Our target is a DsrE/DsrF-like family protein from Treponema, with this sequence: MHYKVLFRIEKFNLIDKLKHKITNYKRYCEELGDTAEIEVVFAGDVVKYFESLENDFTDSGLDIALCHNALTGQNMPDINYKNIRTVRAGIGEIISRKAEGFIEYTIE

Our starting antibody Fv, numbered sequentially along each of its heavy and light chains, is: VH: QVQLVQSGAEVKKPGASVKVSCKASGYTFTSKDMHWVRQAPGQGLEWMGYIDLEDGDTKYNEKFRGKATMTSDTSASTAYMELSSLRSDDTAVYYCARDGESDRVDGYWGQGTTVTVSS VL: DIVMTQSPSTLSASVGDRVTITCKASQDILSFLAWYQQKPGKAPKLLISDATTLQSGVPSRFSGSGSGTEFTLTISSLQPDDFATYFCQQNMQSPLTFGQGTKLEIK

Modelled complex:
């Protein structure tokens, strides 16, 4: 009854879909009496969403991982602020978490 | 192969309603959102909204909120779009179009359904 | 709403010509732009996604370029099958919006 879920997102225009899927998944877990540990990996132009740290993911209770290469590609600095952390490689983060028992869900 | 097949042409009087269907095949119906787009005679394309076929949630272009209602029947692999309180300026071709993996609308469109509203 | 403005509205050209159609967005849409081709009585056909990505089965004479607010569709050597109306479409944010179209006619 405890799940480990990793959401992967790359495209900026999928942010609303990501929020929708996370909200629905949390509601599903609540209805069943389950708990979930949720990480979101941002790997692609979607990291541009974090140009403002006043956003829906800051202080959200989610573990937010931003790919360093994606940030560099958007001319952004590394970000380590509250629940938001920069990871060296998005692929490496995903592989490490899957080895820990995380189930990946790709937002596409 | 992916295919979207829409219901046939409709002729309606002002004040009536119409329900257009879009039957999908060749892929997992609930894996992709379904968009609706209209094209009035001699005019450009206008996005009406989409339905998330995985959970049934909808997003409407505000212009069509209250006019259009998007629904689905998963067991029939069919999406629906209903137009209410029809007026003559609702005369158009209505398309369903599948959401893409990297695009919000991909290359799979229905053939279009002509709705004609005449007084 | 993001307004998409195409130019020209109508373009007359001959087989073999190089043609260019432009699309301007009223605000930054990154690379979230698609190009469609539409022939009379037919549904639009997706040619290019993400500003530059050629779709499977689309001839290589079609190419897209641009980012931000200005985008270009190019046909390097016009063929008879290419006479149609072309639309750009942004998918950066809702409502998704299309350009008004460019009709490509035989000269």
């Amino acid at each position: 009854m405890h799940y480990k879920v990793l959401f992967r997102i790359e495209k900026f225009n999928l942010i609303d879909k990501l929020k929708h899927k996370i909200t629905n998944y949390k509601r599903y877990c609540e209805e069943l009496g389950d708990t979930a540990e949720i990480e979101v990996v941002f790997a692609g132009d979607v990291v541009k969403y974090f140009e403002s740290l006043e956003n829906d993911f800051t202080d959200s209770g989610l573990d937010i991982a931003l790919c360093h290469n994606a940030l560099t590609g958007q001319n952004m600095p590394d970000i380590n602020y509250k629940n938001i952390r920069t990871v060296r490689a998005g692929i490496g983060e995903i592989i490490s978490r899957k080895a820990e028992g995380f189930i990946e869900y790709t937002i596409e | 192969q992916v295919q979207l097949v829409q219901s046939g042409a409709e002729v309606k009087k002002p004040g009536a309603s119409v329900k257009v269907s879009c039957k999908a095949s060749g892929y997992t119906f609930t894996s992709k959102d379904m968009h609706w787009v209209r094209q009035a005679p001699g005019q450009g394309l206008e996005w009406m909204g989409y339905i998330d076929l995985e959970d049934g949630d909808t997003k409407y272009n505000e212009k069509f909120r209250g006019k259009a209602t998007m629904t689905s029947d998963t067991s029939a692999s069919t999406a629906y779009m209903e137009l209410s309180s029809l007026r003559s300026d609702d005369t158009a071709v209505y398309y369903c179009a599948r959401d893409g993996e990297s695009d919000r609308v991909d290359g799979y469109w229905g053939q279009g359904t002509t709705v004609t509203v005449s007084s | 709403d993001i307004v998409m403005t195409q130019s020209p509205s109508t373009l007359s050209a001959s087989v073999g010509d190089r043609v260019t159609i432009t699309c301007k967005a009223s605000q930054d849409i990154l690379s979230f732009l698609a190009w469609y081709q539409q022939k009379p009585g037919k549904a639009p056909k997706l040619l290019i996604s993400d500003a530059t990505t050629l779709q499977s089965g689309v001839p290589s004479r079609f190419s897209g370029s641009g980012s931000g607010t200005e985008f270009t569709l190019t046909i390097s050597s016009l063929q008879p099958d290419d006479f149609a109306t072309y639309f750009c479409q942004q998918n950066m944010q809702s409502p998704l919006t299309f350009g008004q179209g460019t009709k490509l006619e035989i000269k």

The structures and effects we will discuss are computed predictions, plausible but unverified by measurement.

We begin with light Leu30Met, in CDR-L1. According to the prediction, it makes the binder better at holding the target. Leucine rests against target Phe12 and Lys48, and methionine also reaches Asp45, so its longer, flexible side chain may fit this patch better. The gain comes even though light Phe32 and Asp50 lose contact with target Lys11. This mutant becomes the parent sequence, the best design so far, on which we build.

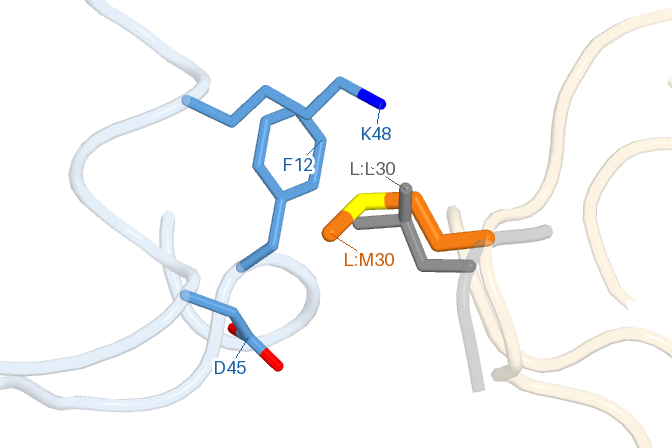
Light Leu30Met, with the old side chain in gray, the new one in orange, and target Phe12, Asp45 and Lys48 in blue. In every panel, a dashed line is a polar contact in that particular model; the text follows the consensus of the predictions, so the two can differ.

In the same loop we try light Phe32Tyr. Next to the parent sequence, this mutant is predicted to bind better. The ring still lies against target Phe12 and Asn13, but now also touches Lys11 and Asp45, with hydrogen bonds to Asp45 and the Phe12 backbone. Heavy Arg104 also settles against target Asn13. Tyrosine adds just a hydroxyl, which probably pays off because polar partners lie within reach. We carry it forward.

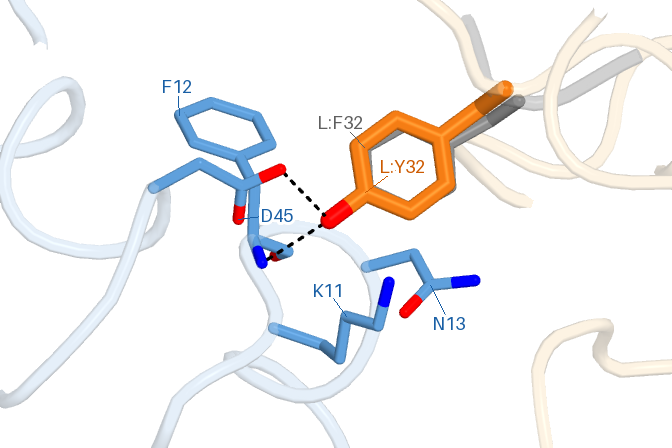
Light Phe32Tyr with target Lys11, Phe12, Asn13 and Asp45.

Now take light Tyr32Leu. Its computed effect on affinity is strongly detrimental. Leucine still touches target Phe12 and Asn13, but loses Lys11, Asp45 and both hydrogen bonds. A smaller, purely hydrophobic side chain seems inadequate here, so tyrosine stays.

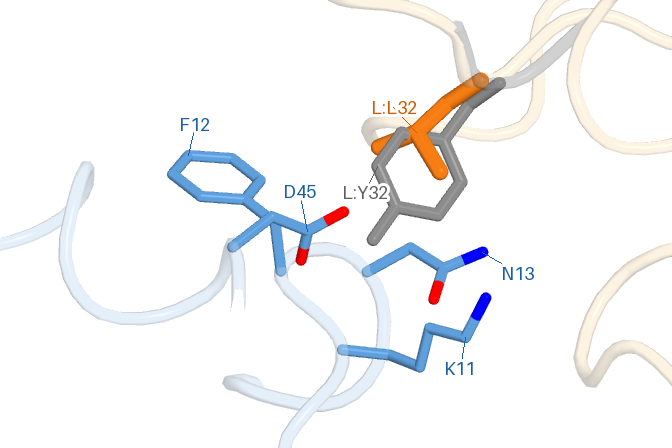
Light Tyr32Leu with target Lys11, Phe12, Asn13 and Asp45.

With light Tyr32Asn, the modelled grip on the target loosens. The ring's packing is gone, but the amide hydrogen-bonds to target Lys11 and Asp45, and heavy Lys59 gains a salt bridge to target Asp16. These polar contacts may be why asparagine costs less than leucine. We keep the parent sequence.

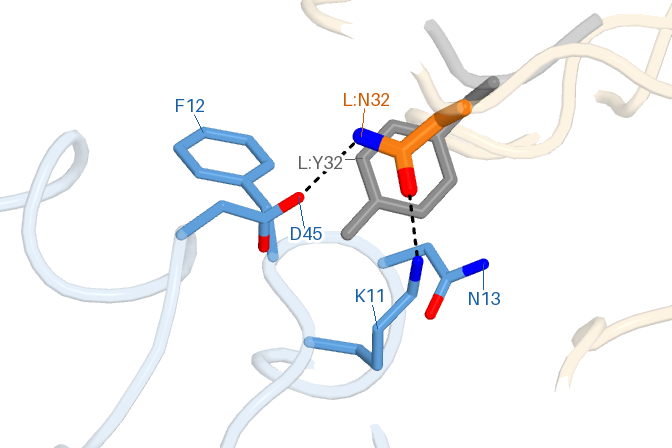
Light Tyr32Asn beside target Lys11, Phe12, Asn13 and Asp45.

What about light Tyr32Met? In the prediction, it seems to hurt binding badly. Methionine covers target Lys11, Phe12 and Asn13, yet misses Asp45 and makes neither hydrogen bond. Set beside asparagine, this suggests that hydrogen bonding matters more here than simply covering the surface. Again, tyrosine stays.

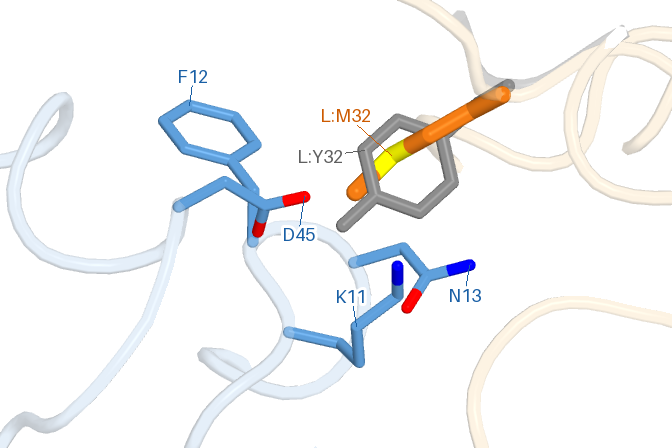
Light Tyr32Met beside target Lys11, Phe12, Asn13 and Asp45.

Let's move to CDR-H3 and heavy Arg104Asp. According to the prediction, it leaves the binder about as good at holding the target. Arginine leans on target Asn13 and Leu14, but sits near the like charge of Lys17. Aspartate makes no lasting contact, so lost packing and relieved repulsion may roughly cancel. We retain arginine.

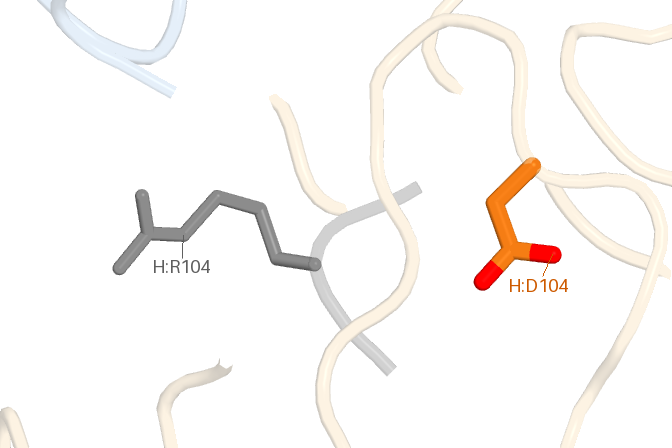
Heavy Arg104Asp, with the old binder laid onto the new pose and no target residue near enough to draw.

At the same position we try heavy Arg104Tyr. Next to the parent sequence, this mutant is expected to bind about equally well. Tyrosine touches target Asn13 and Leu14 without the charge conflict, and neighbouring heavy Asp103 gains a backbone hydrogen bond to the former and packing against the latter. The contacts don't explain why this brings no gain, and the mutation is not kept.

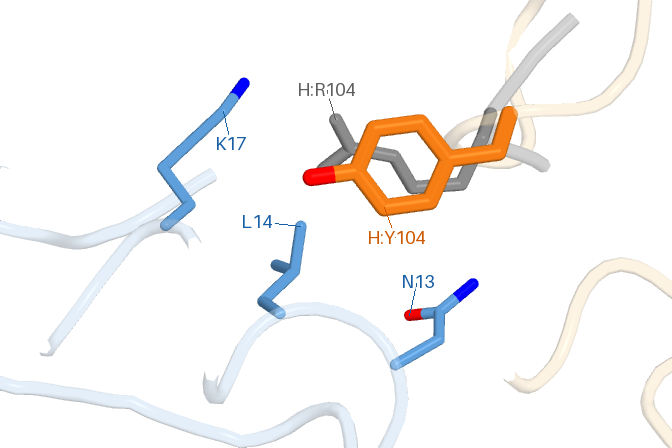
Heavy Arg104Tyr with target Asn13, Leu14 and Lys17.

For heavy Glu54Asp, in CDR-H2, essentially no effect on affinity is expected. The shorter acid keeps the salt bridge to target Lys21, while giving up a hydrogen bond and packing with target Tyr105. Those Tyr105 contacts therefore appear dispensable. The parent sequence is unchanged.

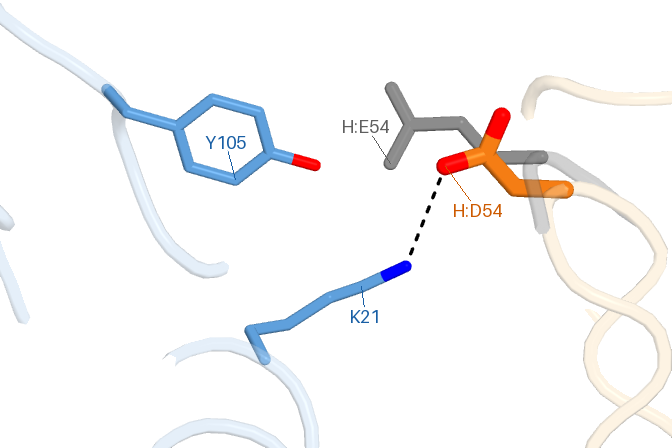
Heavy Glu54Asp with target Lys21 and Tyr105.

Our next mutant combines heavy Arg104Leu, light Met30Thr and, in CDR-L3, light Asn91Thr. Its predicted grip loosens. Heavy Leu104 finds no stable partner, while light Thr91 preserves the backbone hydrogen bond to target Asn13. Light Thr30 trades methionine's broad packing for a hydrogen bond to target Lys48. Nearby, light Asp28 loses its salt bridge to that lysine, and light Tyr32 stops packing against target Asp45. A disturbed CDR-L1 is a plausible cause, but we cannot separate the mutations, and we keep none.

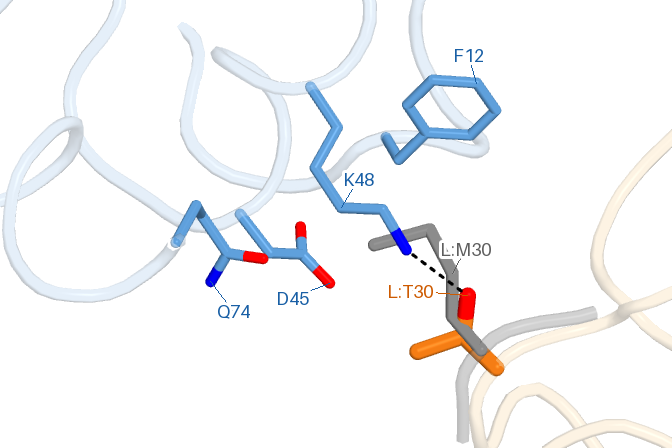
Light Met30Thr with target Phe12, Asp45, Lys48 and Gln74.

Back in CDR-L1, light Tyr32Glu seems to hurt predicted binding severely. The mutant cannot be placed reliably on the target, so we have no new contacts to read. Presumably, removing the ring and putting a negative charge near target Asp45 are both unfavorable. We stay with tyrosine.

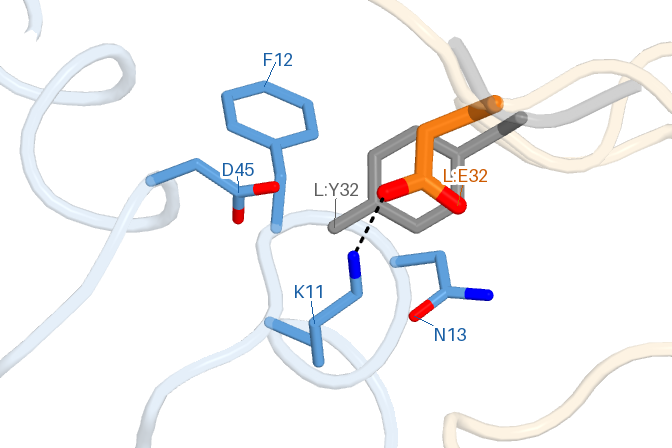
Light Tyr32Glu with target Lys11, Phe12, Asn13 and Asp45.

Next is light Asp50Arg, in CDR-L2. According to the prediction, it makes the binder far worse at holding the target. In the parent sequence, the aspartate can form a salt bridge with target Lys11. Arginine might repel that lysine or crowd the site, though without a trustworthy pose we can only infer this. Aspartate stays.

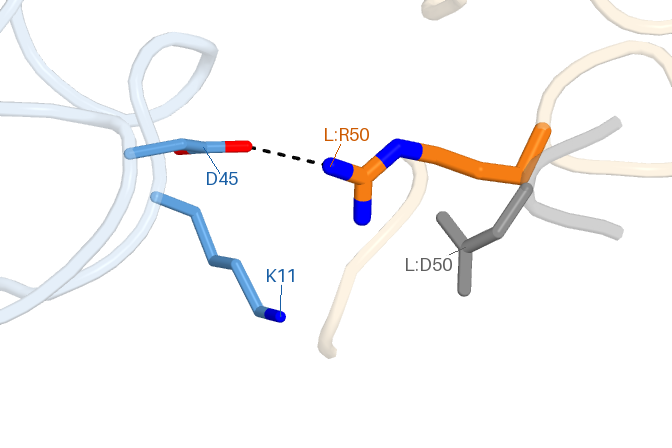
Light Asp50Arg with target Lys11 and Asp45.

Now we combine heavy Asp52Glu and Asp57Met, both in CDR-H2, with light Met30Arg. Next to the parent sequence, this mutant is predicted to bind far worse. Heavy Glu52 keeps the salt bridge to target Lys21 and adds a hydrogen bond to His20. Heavy Met57 rests on that histidine, which aspartate only grazed. Light Arg30 still meets target Phe12 and Lys48, and forms a salt bridge with Asp45.

Elsewhere, heavy Ser102 gains contact with target Lys11, and heavy Asp103 pairs with target Lys17. However, heavy Arg104 loses its packing with target Asn13, light Tyr32 its packing with target Asp45, and light Asp28 its bridge to target Lys48. The light-chain losses echo the Met30Thr combination, but the contacts don't readily explain so large a drop. We keep none of these mutations.

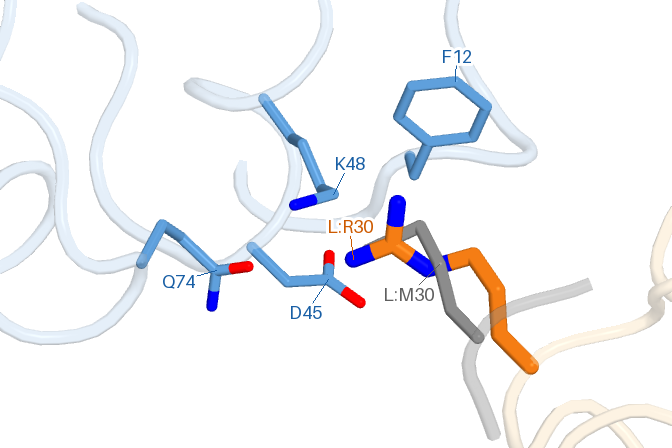
Light Met30Arg with target Phe12, Asp45, Lys48 and Gln74.

Consider heavy Lys59Thr, in CDR-H2, together with light Met30Glu and Tyr32Trp. The computed effect on affinity is strongly detrimental, and no dependable pose emerges. Heavy Lys59 had no consistent contact to lose. On the light chain, glutamate could repel target Asp45, and tryptophan is bulkier than tyrosine and lacks its hydroxyl. We cannot assign the blame, and the parent sequence stands.

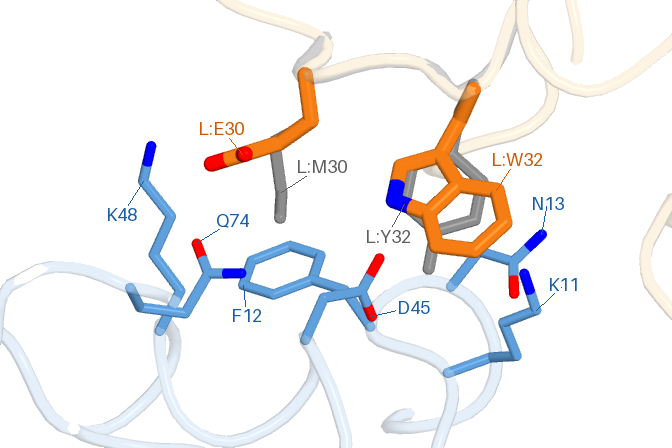
Light Tyr32Trp and Met30Glu, laid onto the earlier design's pose, with target Lys11, Phe12, Asn13, Asp45, Lys48 and Gln74.

Now consider heavy Asp52Glu and Lys59Thr together with light Gln93Thr, in CDR-L3. The modelled grip tightens. Heavy residue 52 exchanges its salt bridge to target Lys21 for packing against Lys17 and His20 and a hydrogen bond to His20. Both threonines replace residues without steady contacts: heavy Thr59 just brushes target Asp16 and His20, and light Thr93 grazes target Phe12.

Meanwhile, heavy Asp57 settles against target His20, and heavy Asp103 gains a backbone hydrogen bond to target Asn13 and contact with Leu14. Glutamate's extra reach may help, but no mutant isolates it. All three mutations enter the parent sequence.

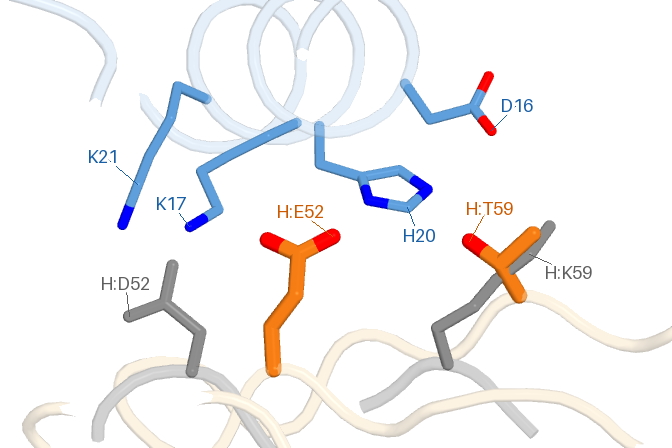
Heavy Asp52Glu and Lys59Thr with target Asp16, Lys17, His20 and Lys21.

Staying in CDR-H2, heavy Asp55Arg seems to hurt predicted binding. Aspartate makes a salt bridge to target Lys21 and a hydrogen bond to Asn24. Arginine merely lies against that asparagine and brings its positive charge near target Arg27. This basic stretch apparently prefers the acid, which we keep.

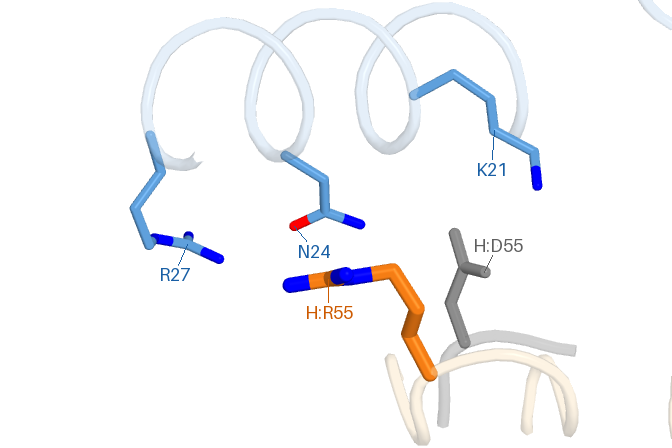
Heavy Asp55Arg with target Lys21, Asn24 and Arg27.

Then we have heavy Glu52Thr. According to the prediction, it makes the binder worse at holding the target. Glutamate's contacts with target Lys17 and His20 disappear, and nothing stable replaces them. Threonine is probably too short, and it lacks a charge to complement this helix. Glutamate stays.

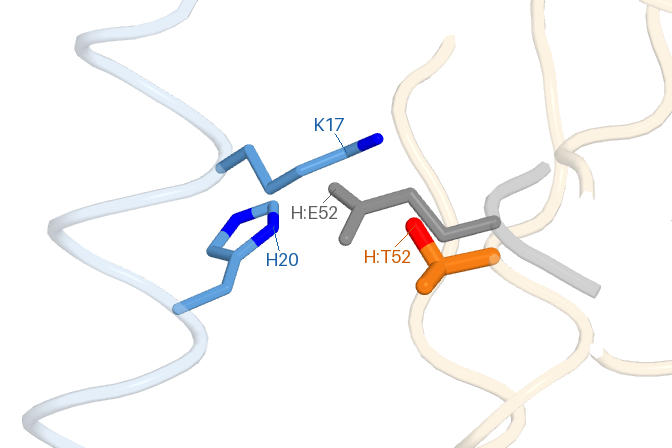
Heavy Glu52Thr with target Lys17 and His20.

We return to heavy Arg104Tyr. Next to the current parent sequence, this mutant is predicted to bind worse. Arginine touches target Asn13, and tyrosine touches both Asn13 and Leu14, so the contacts don't account for the loss. We retain arginine, and note that a mutation can be neutral in one background and costly in another.

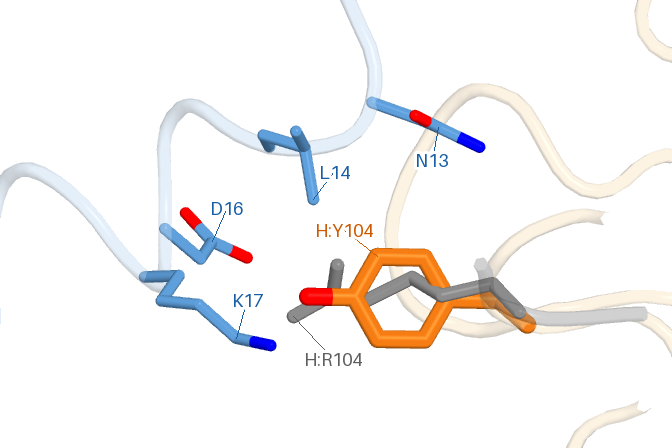
Heavy Arg104Tyr with target Asn13, Leu14, Asp16 and Lys17.

The best design overall thus carries light Leu30Met, Phe32Tyr and Gln93Thr with heavy Asp52Glu and Lys59Thr. It is predicted to bind far better than the start, with a confidently modelled interface. Here is its sequence: VH: QVQLVQSGAEVKKPGASVKVSCKASGYTFTSKDMHWVRQAPGQGLEWMGYIELEDGDTTYNEKFRGKATMTSDTSASTAYMELSSLRSDDTAVYYCARDGESDRVDGYWGQGTTVTVSS VL: DIVMTQSPSTLSASVGDRVTITCKASQDIMSYLAWYQQKPGKAPKLLISDATTLQSGVPSRFSGSGSGTEFTLTISSLQPDDFATYFCQQNMTSPLTFGQGTKLEIK

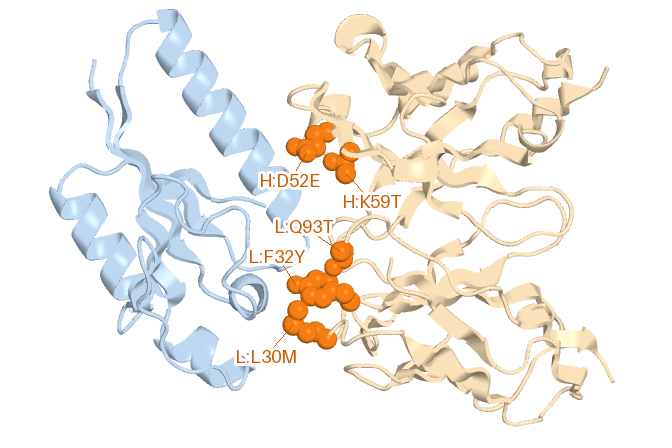
The whole final complex, with the target in pale blue, the binder in pale orange and the side chains that differ from the start as orange spheres.

So what does this target want? Around its Lys11 to Asn13 loop and Asp45, the predictions favor tyrosine at light 32, which supplies both a ring and hydrogen bonding. They favor methionine at light 30, which joins light Met92 against target Phe12, and acids at light 28 and 50 facing target Lys48 and Lys11. Light Asn91 and heavy Asp103 hold target Asn13 through backbone hydrogen bonds.

Along the target helix from Lys17 to Asn24, the predictions favor an acidic heavy-chain surface: Asp33, Glu52, Asp55, Asp57 and either acid at 54. Heavy 104 is more tolerant, although nothing tried beats arginine. For predicted affinity, avoid replacing light Tyr32, putting a short neutral residue at heavy 52, or placing positive charge at light 50 or heavy 55.